Student: The target is an HTH tetR-type domain-containing protein from Actinomycetes, and the design is a 63-residue minibinder. How does it sit?

Target: MARPRKFDETQALAAAMETFWRRGYEATSTRDLSDSTGLGQSSLYNAFGDKRELYLRALRHYYETHTAEQTAFLARPGPVKDRLRELMVRALDADLSDPDASGCFSINASVEIARSDDDVREEVRRHFTTVEQALAETIARGQRSGEISPEHSAGTLARQVLSTYYGLRVLARVHKDRNALLGVVESAVSAL

Starting binder: MKPLSQYSPRQLYFIALFQAYDELDDVRAAGAGDDERIAAIEDRMDELYDGRLAALREEARRR

Computed backbone of the complex, before any changes:
């Protein structure tokens, strides 16, 4: 049976995405991508186009995948503040365990290339908006149940949580004191 | 395309995660009545996230 094109592309796309995430866009060569995907250069171009197009495909798929996972996690039953705390703590622990200090792919794309590439900038903007909306819905749920103060809008609180979340991801690349970073998480959650 | 045994643990995590999302996307595109299947795929994606920490620690051990 011939392999489904979508399945083979998904495997190659995931491997390429991981390589871009670990090495950065500019530092990733076609040979790096061939090695990580197992595809020769002409096969890569035939399937995905050039390096830029492959990066955009990888970034979009990562964002869709990451958002789906985060939304499912946030939707689980239980206290909303516990959900938000765990979201931040699990990301922090993954960052602190990373020997390459690769950080957050979303932030890396934003800093490295989004200012000079309109398509990347739009994907990053769309991603941040989608995550912000998911957080706002989660926070609004906590406000309706009485767990979170209704003094500020769910949208404002979501932007605050998102800013803290990404700030922690940046700090964890260079600041390895887990207890200090956990203090930031607890301060942010308790302020809700 | 290279054998799965030649991918790093981090790459295997992302391959599994992307494949789970593609399945979720296919189920949603097929339409109505699959809430239990969607929930099961979403639970599996969450479980894969727990395995990400193990994958990162495996990469660190190889260094």

Tutor: It lays two helices against the target. On the first, Phe14 and Phe18 pack around target Met17, while Tyr21 lies along target His61 to Ala68. The second runs past target Glu69, Ala72, Arg76 and Arg90. All structures and binding changes here are computed predictions, with no measurement to confirm them.

Student: What does the mutation Y21S do?

Tutor: Predicted affinity stays about the same. The binder's tyrosine covers target His61, Glu64, Thr65 and Ala68, whereas serine reaches only Thr65, hydrogen-bonding to it. The ring seems dispensable, but with no gain, the parent sequence stays.

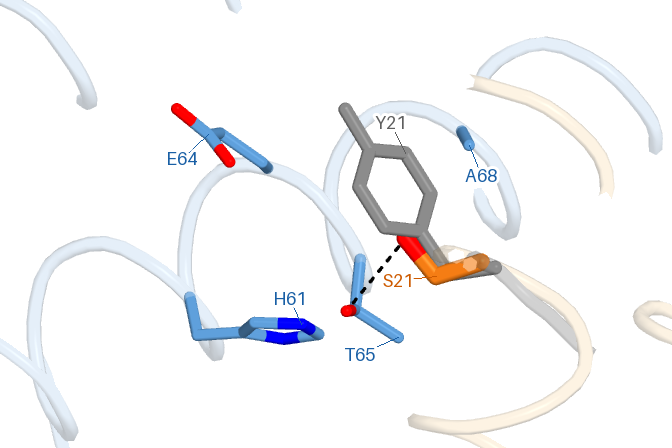
Y21S beside target His61, Glu64, Thr65 and Ala68, with the old side chain gray, the new one orange and target residues blue. The close-ups each come from a single predicted structure, whose polar contacts are dashed; the text counts only contacts that most of the models share.

Student: And D26M, further along that helix?

Tutor: It comes out level in the prediction. Binder Asp26 forms a salt bridge with target Lys6, and methionine finds no lasting partner, so that bridge probably contributes little.

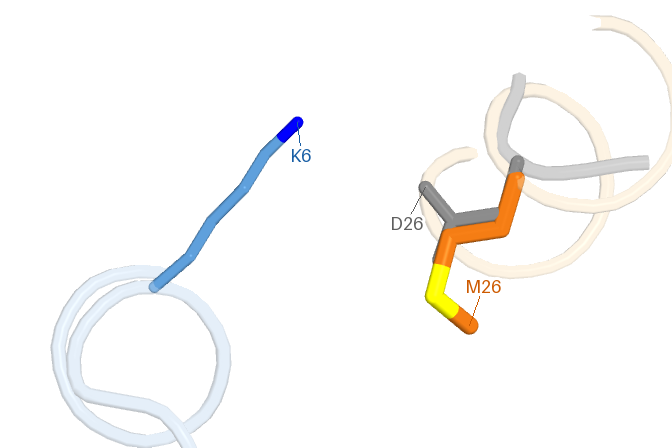
D26M near target Lys6.

Student: What about D26I?

Tutor: It also performs like the parent sequence in silico. Isoleucine gives up the same bridge and replaces it with nothing. Exposed charge pairs often add little, since water competes for both partners. Asp26 is retained.

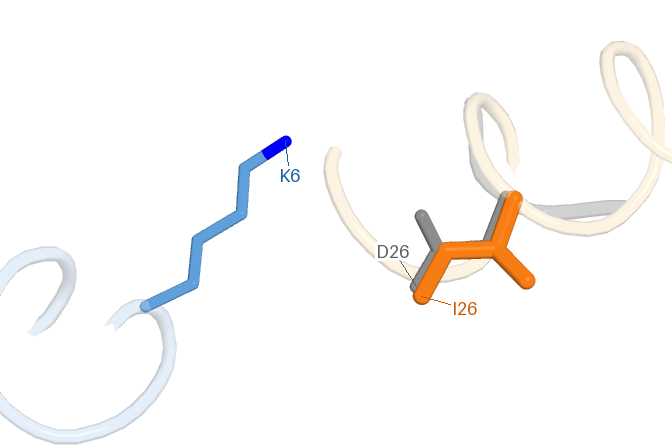
D26I near target Lys6.

Student: How does Y21K fare?

Tutor: Predicted binding is essentially unchanged, so Tyr21 remains. Lysine's long chain still lies against target His61, Glu64 and Thr65 but misses Ala68. Despite the nearby glutamate, no salt bridge appears.

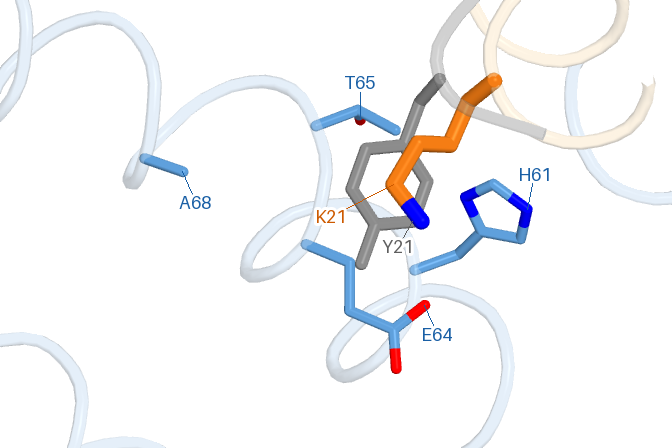
Y21K with target His61, Glu64, Thr65 and Ala68.

Student: What happens with E42L, on the second helix?

Tutor: It is predicted to improve binding and joins the parent sequence. Both glutamate and leucine rest on target Ala72, so the partner is the same. Presumably an alanine methyl group is better covered by hydrocarbon than by a charged side chain that prefers water.

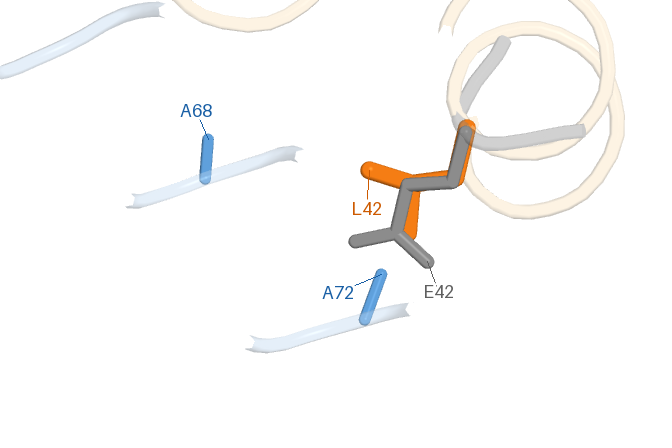
E42L beside target Ala68 and Ala72.

Student: The next round combines D46S, L53V and R63Q. What follows?

Tutor: Together they leave predicted affinity about where it was, and none is kept. Binder Asp46 bridges to target Arg76 and Arg90 but sits near the like charge of Glu69; serine instead hydrogen-bonds to Glu69 and Arg76. Valine at 53 only grazes target Asp93, where leucine packs, and glutamine at 63 loses the salt bridge to target Asp100. Gains and losses could be cancelling.

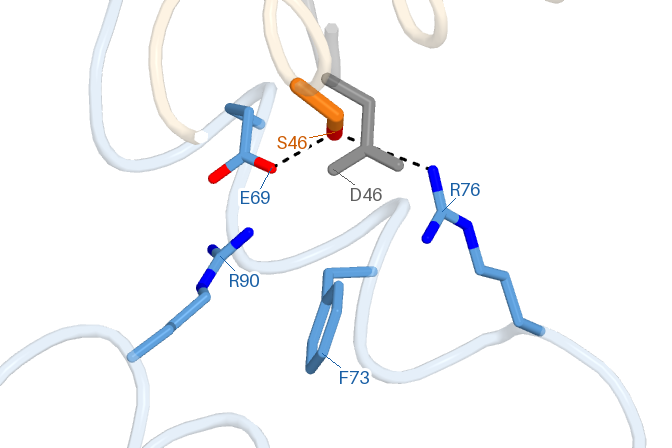
D46S among target Glu69, Phe73, Arg76 and Arg90.

Student: Back on the first helix, what about F18E?

Tutor: Predicted affinity decreases sharply, and it is discarded. Binder Phe18 nestles among target Leu13, Ala14, Met17, His61, Tyr62 and Thr65. With glutamate, the binder cannot be placed reliably. The likely cause is the cost of burying a charge in a largely nonpolar pocket.

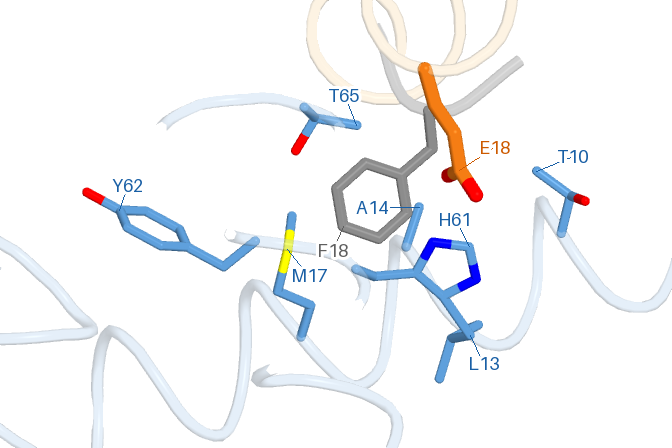
F18E with target Thr10, Leu13, Ala14, Met17, His61, Tyr62 and Thr65.

Student: And I15L?

Tutor: It underperforms in silico, so Ile15 stays. Leucine keeps isoleucine's contacts with target Gln11 and Ala14 and adds Thr10, but binder Arg10 loses its salt bridge to target Glu18. The different branching may nudge the helix, though the contacts don't settle the cause.

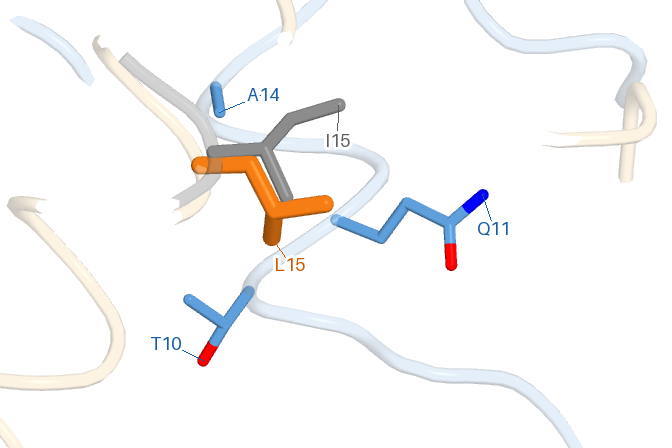
I15L against target Thr10, Gln11 and Ala14.

Student: What does Q11L do in the binder?

Tutor: Neither version leads in the prediction, and the glutamine is kept. It hydrogen-bonds to target Glu18, while leucine packs on target Ala14 and Ala15 instead. That looks like an even exchange of polar for nonpolar contact.

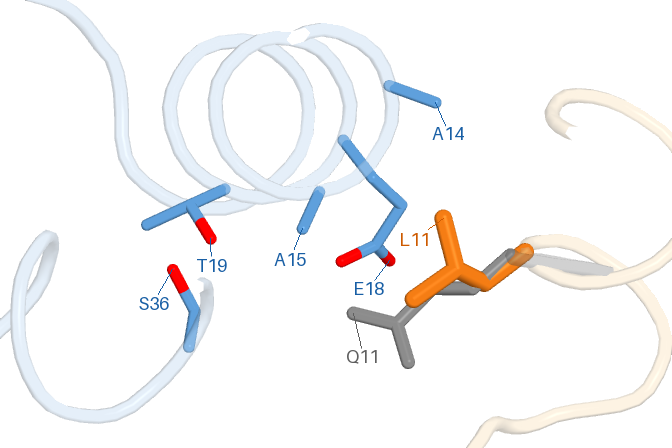
Q11L with target Ala14, Ala15, Glu18, Thr19 and Ser36.

Student: How about F18I?

Tutor: It roughly ties with the parent sequence in silico and is not adopted. Isoleucine keeps target Ala14, Met17 and Thr65 and picks up Thr10, while losing Leu13, His61 and Tyr62. Evidently the pocket can accept a smaller uncharged side chain without a ring.

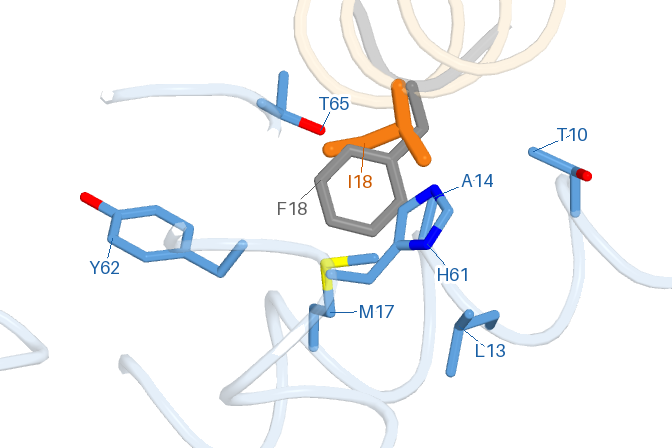
F18I among target Thr10, Leu13, Ala14, Met17, His61, Tyr62 and Thr65.

Student: What comes of F14L, L42N and D46F together?

Tutor: The prediction shows no clear change, so all are dropped. Leucine at 14 keeps target Met17, Glu18 and Trp21 and adds Tyr62. Asparagine at 42 still touches target Ala72, while phenylalanine at 46 exchanges the salt bridges for packing on target Glu69, Ala72, Phe73 and Arg76. Losing Leu42 might mask a benefit elsewhere, but this round cannot separate them.

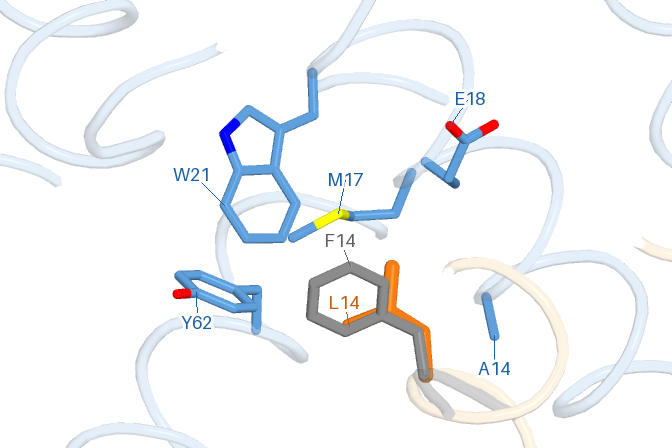
F14L beside target Ala14, Met17, Glu18, Trp21 and Tyr62.

Student: And F18H, Y21N and R57W?

Tutor: That set is predicted to impair binding severely and is rejected. No dependable pose emerges, so there are no new contacts to read. It alters both the pocket residue Phe18 and its neighbor Tyr21, and puts a bulky ring where binder Arg57 skims target Ser97. No single mutation can be blamed.

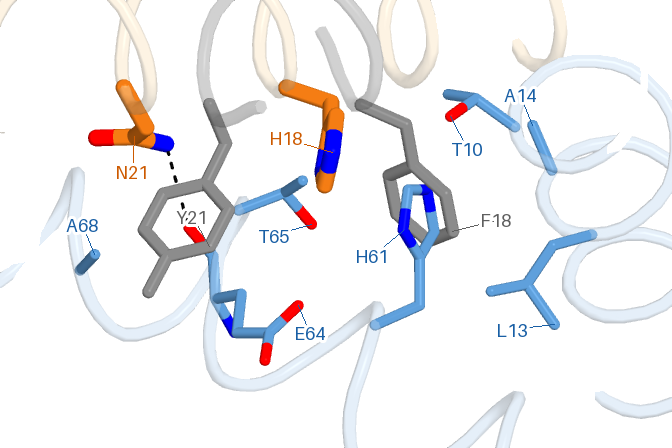
F18H and Y21N with target Thr10, Leu13, Ala14, His61, Glu64, Thr65 and Ala68.

Student: What about F18W, Q19E and R52Y?

Tutor: They come out far behind in the prediction and are not carried forward. In the parent sequence, binder Gln19 rests on target Phe7 and binder Arg52 on target Ala94; the variant's placement is uncertain. Tryptophan might overfill the pocket at 18, or the new charge might suit Phe7 poorly, but both are guesses.

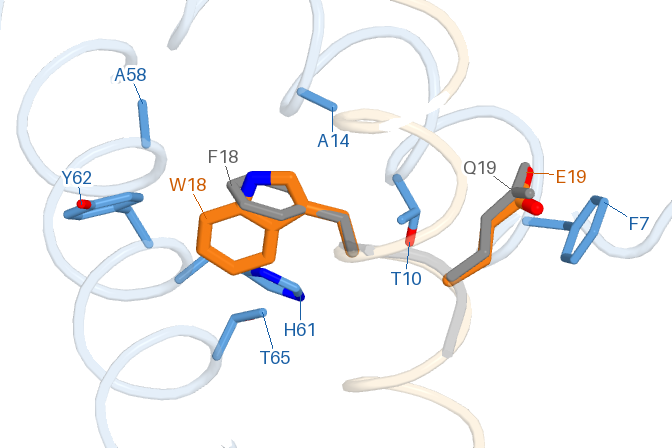
F18W and Q19E, with the variant laid onto the earlier design's pose, beside target Phe7, Thr10, Ala14, Ala58, His61, Tyr62 and Thr65.

Student: How does D46I fare?

Tutor: Predicted affinity increases, and Ile46 enters the parent sequence. The salt bridges to target Arg76 and Arg90 go, as does the repulsion from Glu69, and isoleucine packs on target Glu69, Ala72, Phe73 and Arg76. Nonpolar cover here seems worth more than aspartate's mixed electrostatics. Phenylalanine reaches the same residues without a net gain, but other mutations accompany it, including the loss of Leu42.

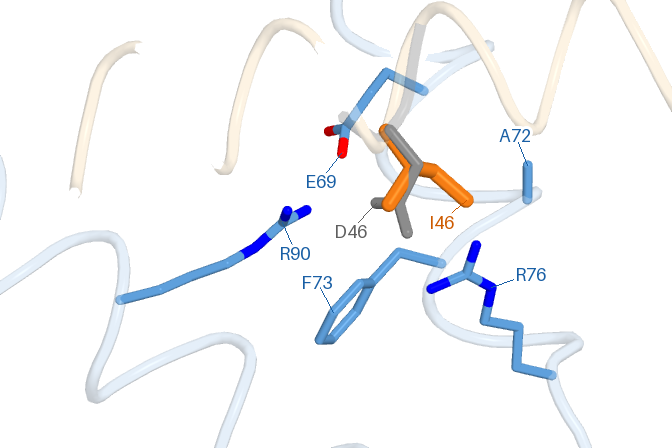
D46I with target Glu69, Ala72, Phe73, Arg76 and Arg90.

Student: What happens with F14W, F18H and R57K?

Tutor: This combination outperforms the parent sequence in silico and replaces it. Tryptophan at 14 keeps target Met17, Trp21 and Tyr62, leaves Glu18, reaches His66 and hydrogen-bonds to the backbone of Ala14. Histidine at 18 gives up target Leu13 and Tyr62 but holds Ala14, Met17, His61 and Thr65, and hydrogen-bonds to His66. Lysine at 57 preserves arginine's salt bridge to target Asp93.

The new hydrogen bonds plausibly help, though the credit belongs to the whole set. F18H also appears in a heavily penalized combination, so its effect may depend on its companions.

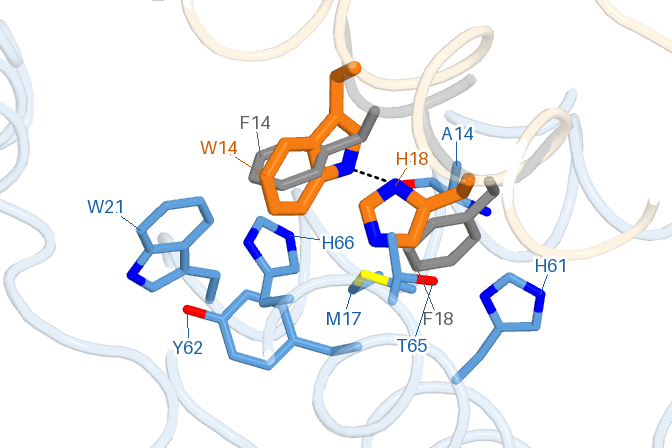
F18H and F14W among target Ala14, Met17, Trp21, His61, Tyr62, Thr65 and His66.

Student: And L24M?

Tutor: It comes out behind in the prediction, so Leu24 stays. Either side chain only brushes target Ala68, which explains little. However, binder Trp14 loses its hydrogen bond and packing with target Ala14, and binder His18 loses target Met17, suggesting an indirect shift in how the helix sits.

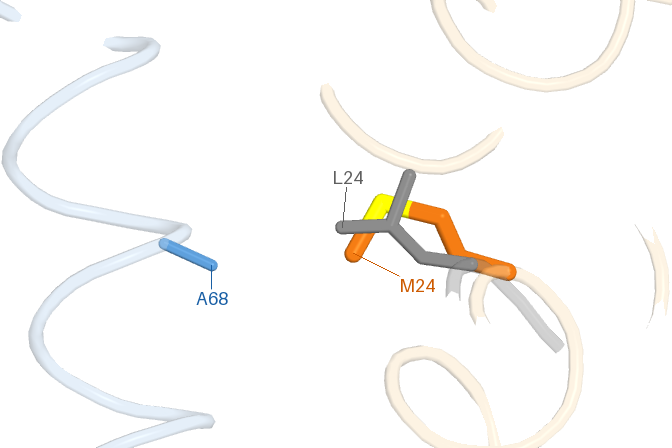
L24M near target Ala68.

Student: Which design is best overall?

Tutor: The one carrying F14W, F18H, E42L, D46I and R57K. It comes out far ahead of the start in the prediction, with a confidently modelled interface.

Final binder: MKPLSQYSPRQLYWIALHQAYDELDDVRAAGAGDDERIAAILDRMIELYDGRLAALKEEARRR

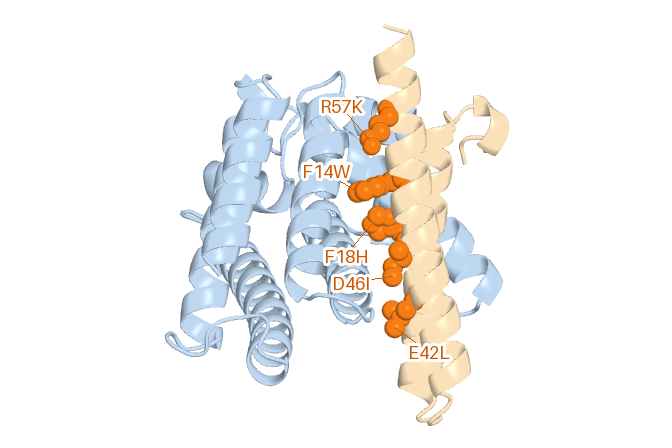
The whole final complex, with the target pale blue, the binder pale orange and side chains that differ from the start as orange spheres.

Student: So what does this target want from a binder?

Tutor: The predictions favor two anchoring regions. On the first helix, binder positions 14 and 18 fill the site around target Ala14, Met17, Tyr62 and His66. The best design pairs tryptophan with histidine there, combining packing with hydrogen bonds, though phenylalanine or isoleucine also serves at 18. On the second helix, leucine at 42 and isoleucine at 46 are favored over acidic residues for covering target Ala72 and Phe73.

Binder positions 11, 21 and 26 tolerate the substitutions tried, with no predicted gain. The predictions argue against glutamate at 18, and for caution with tryptophan there. They also favor keeping Ile15 and Leu24, where even conservative replacements lower predicted affinity.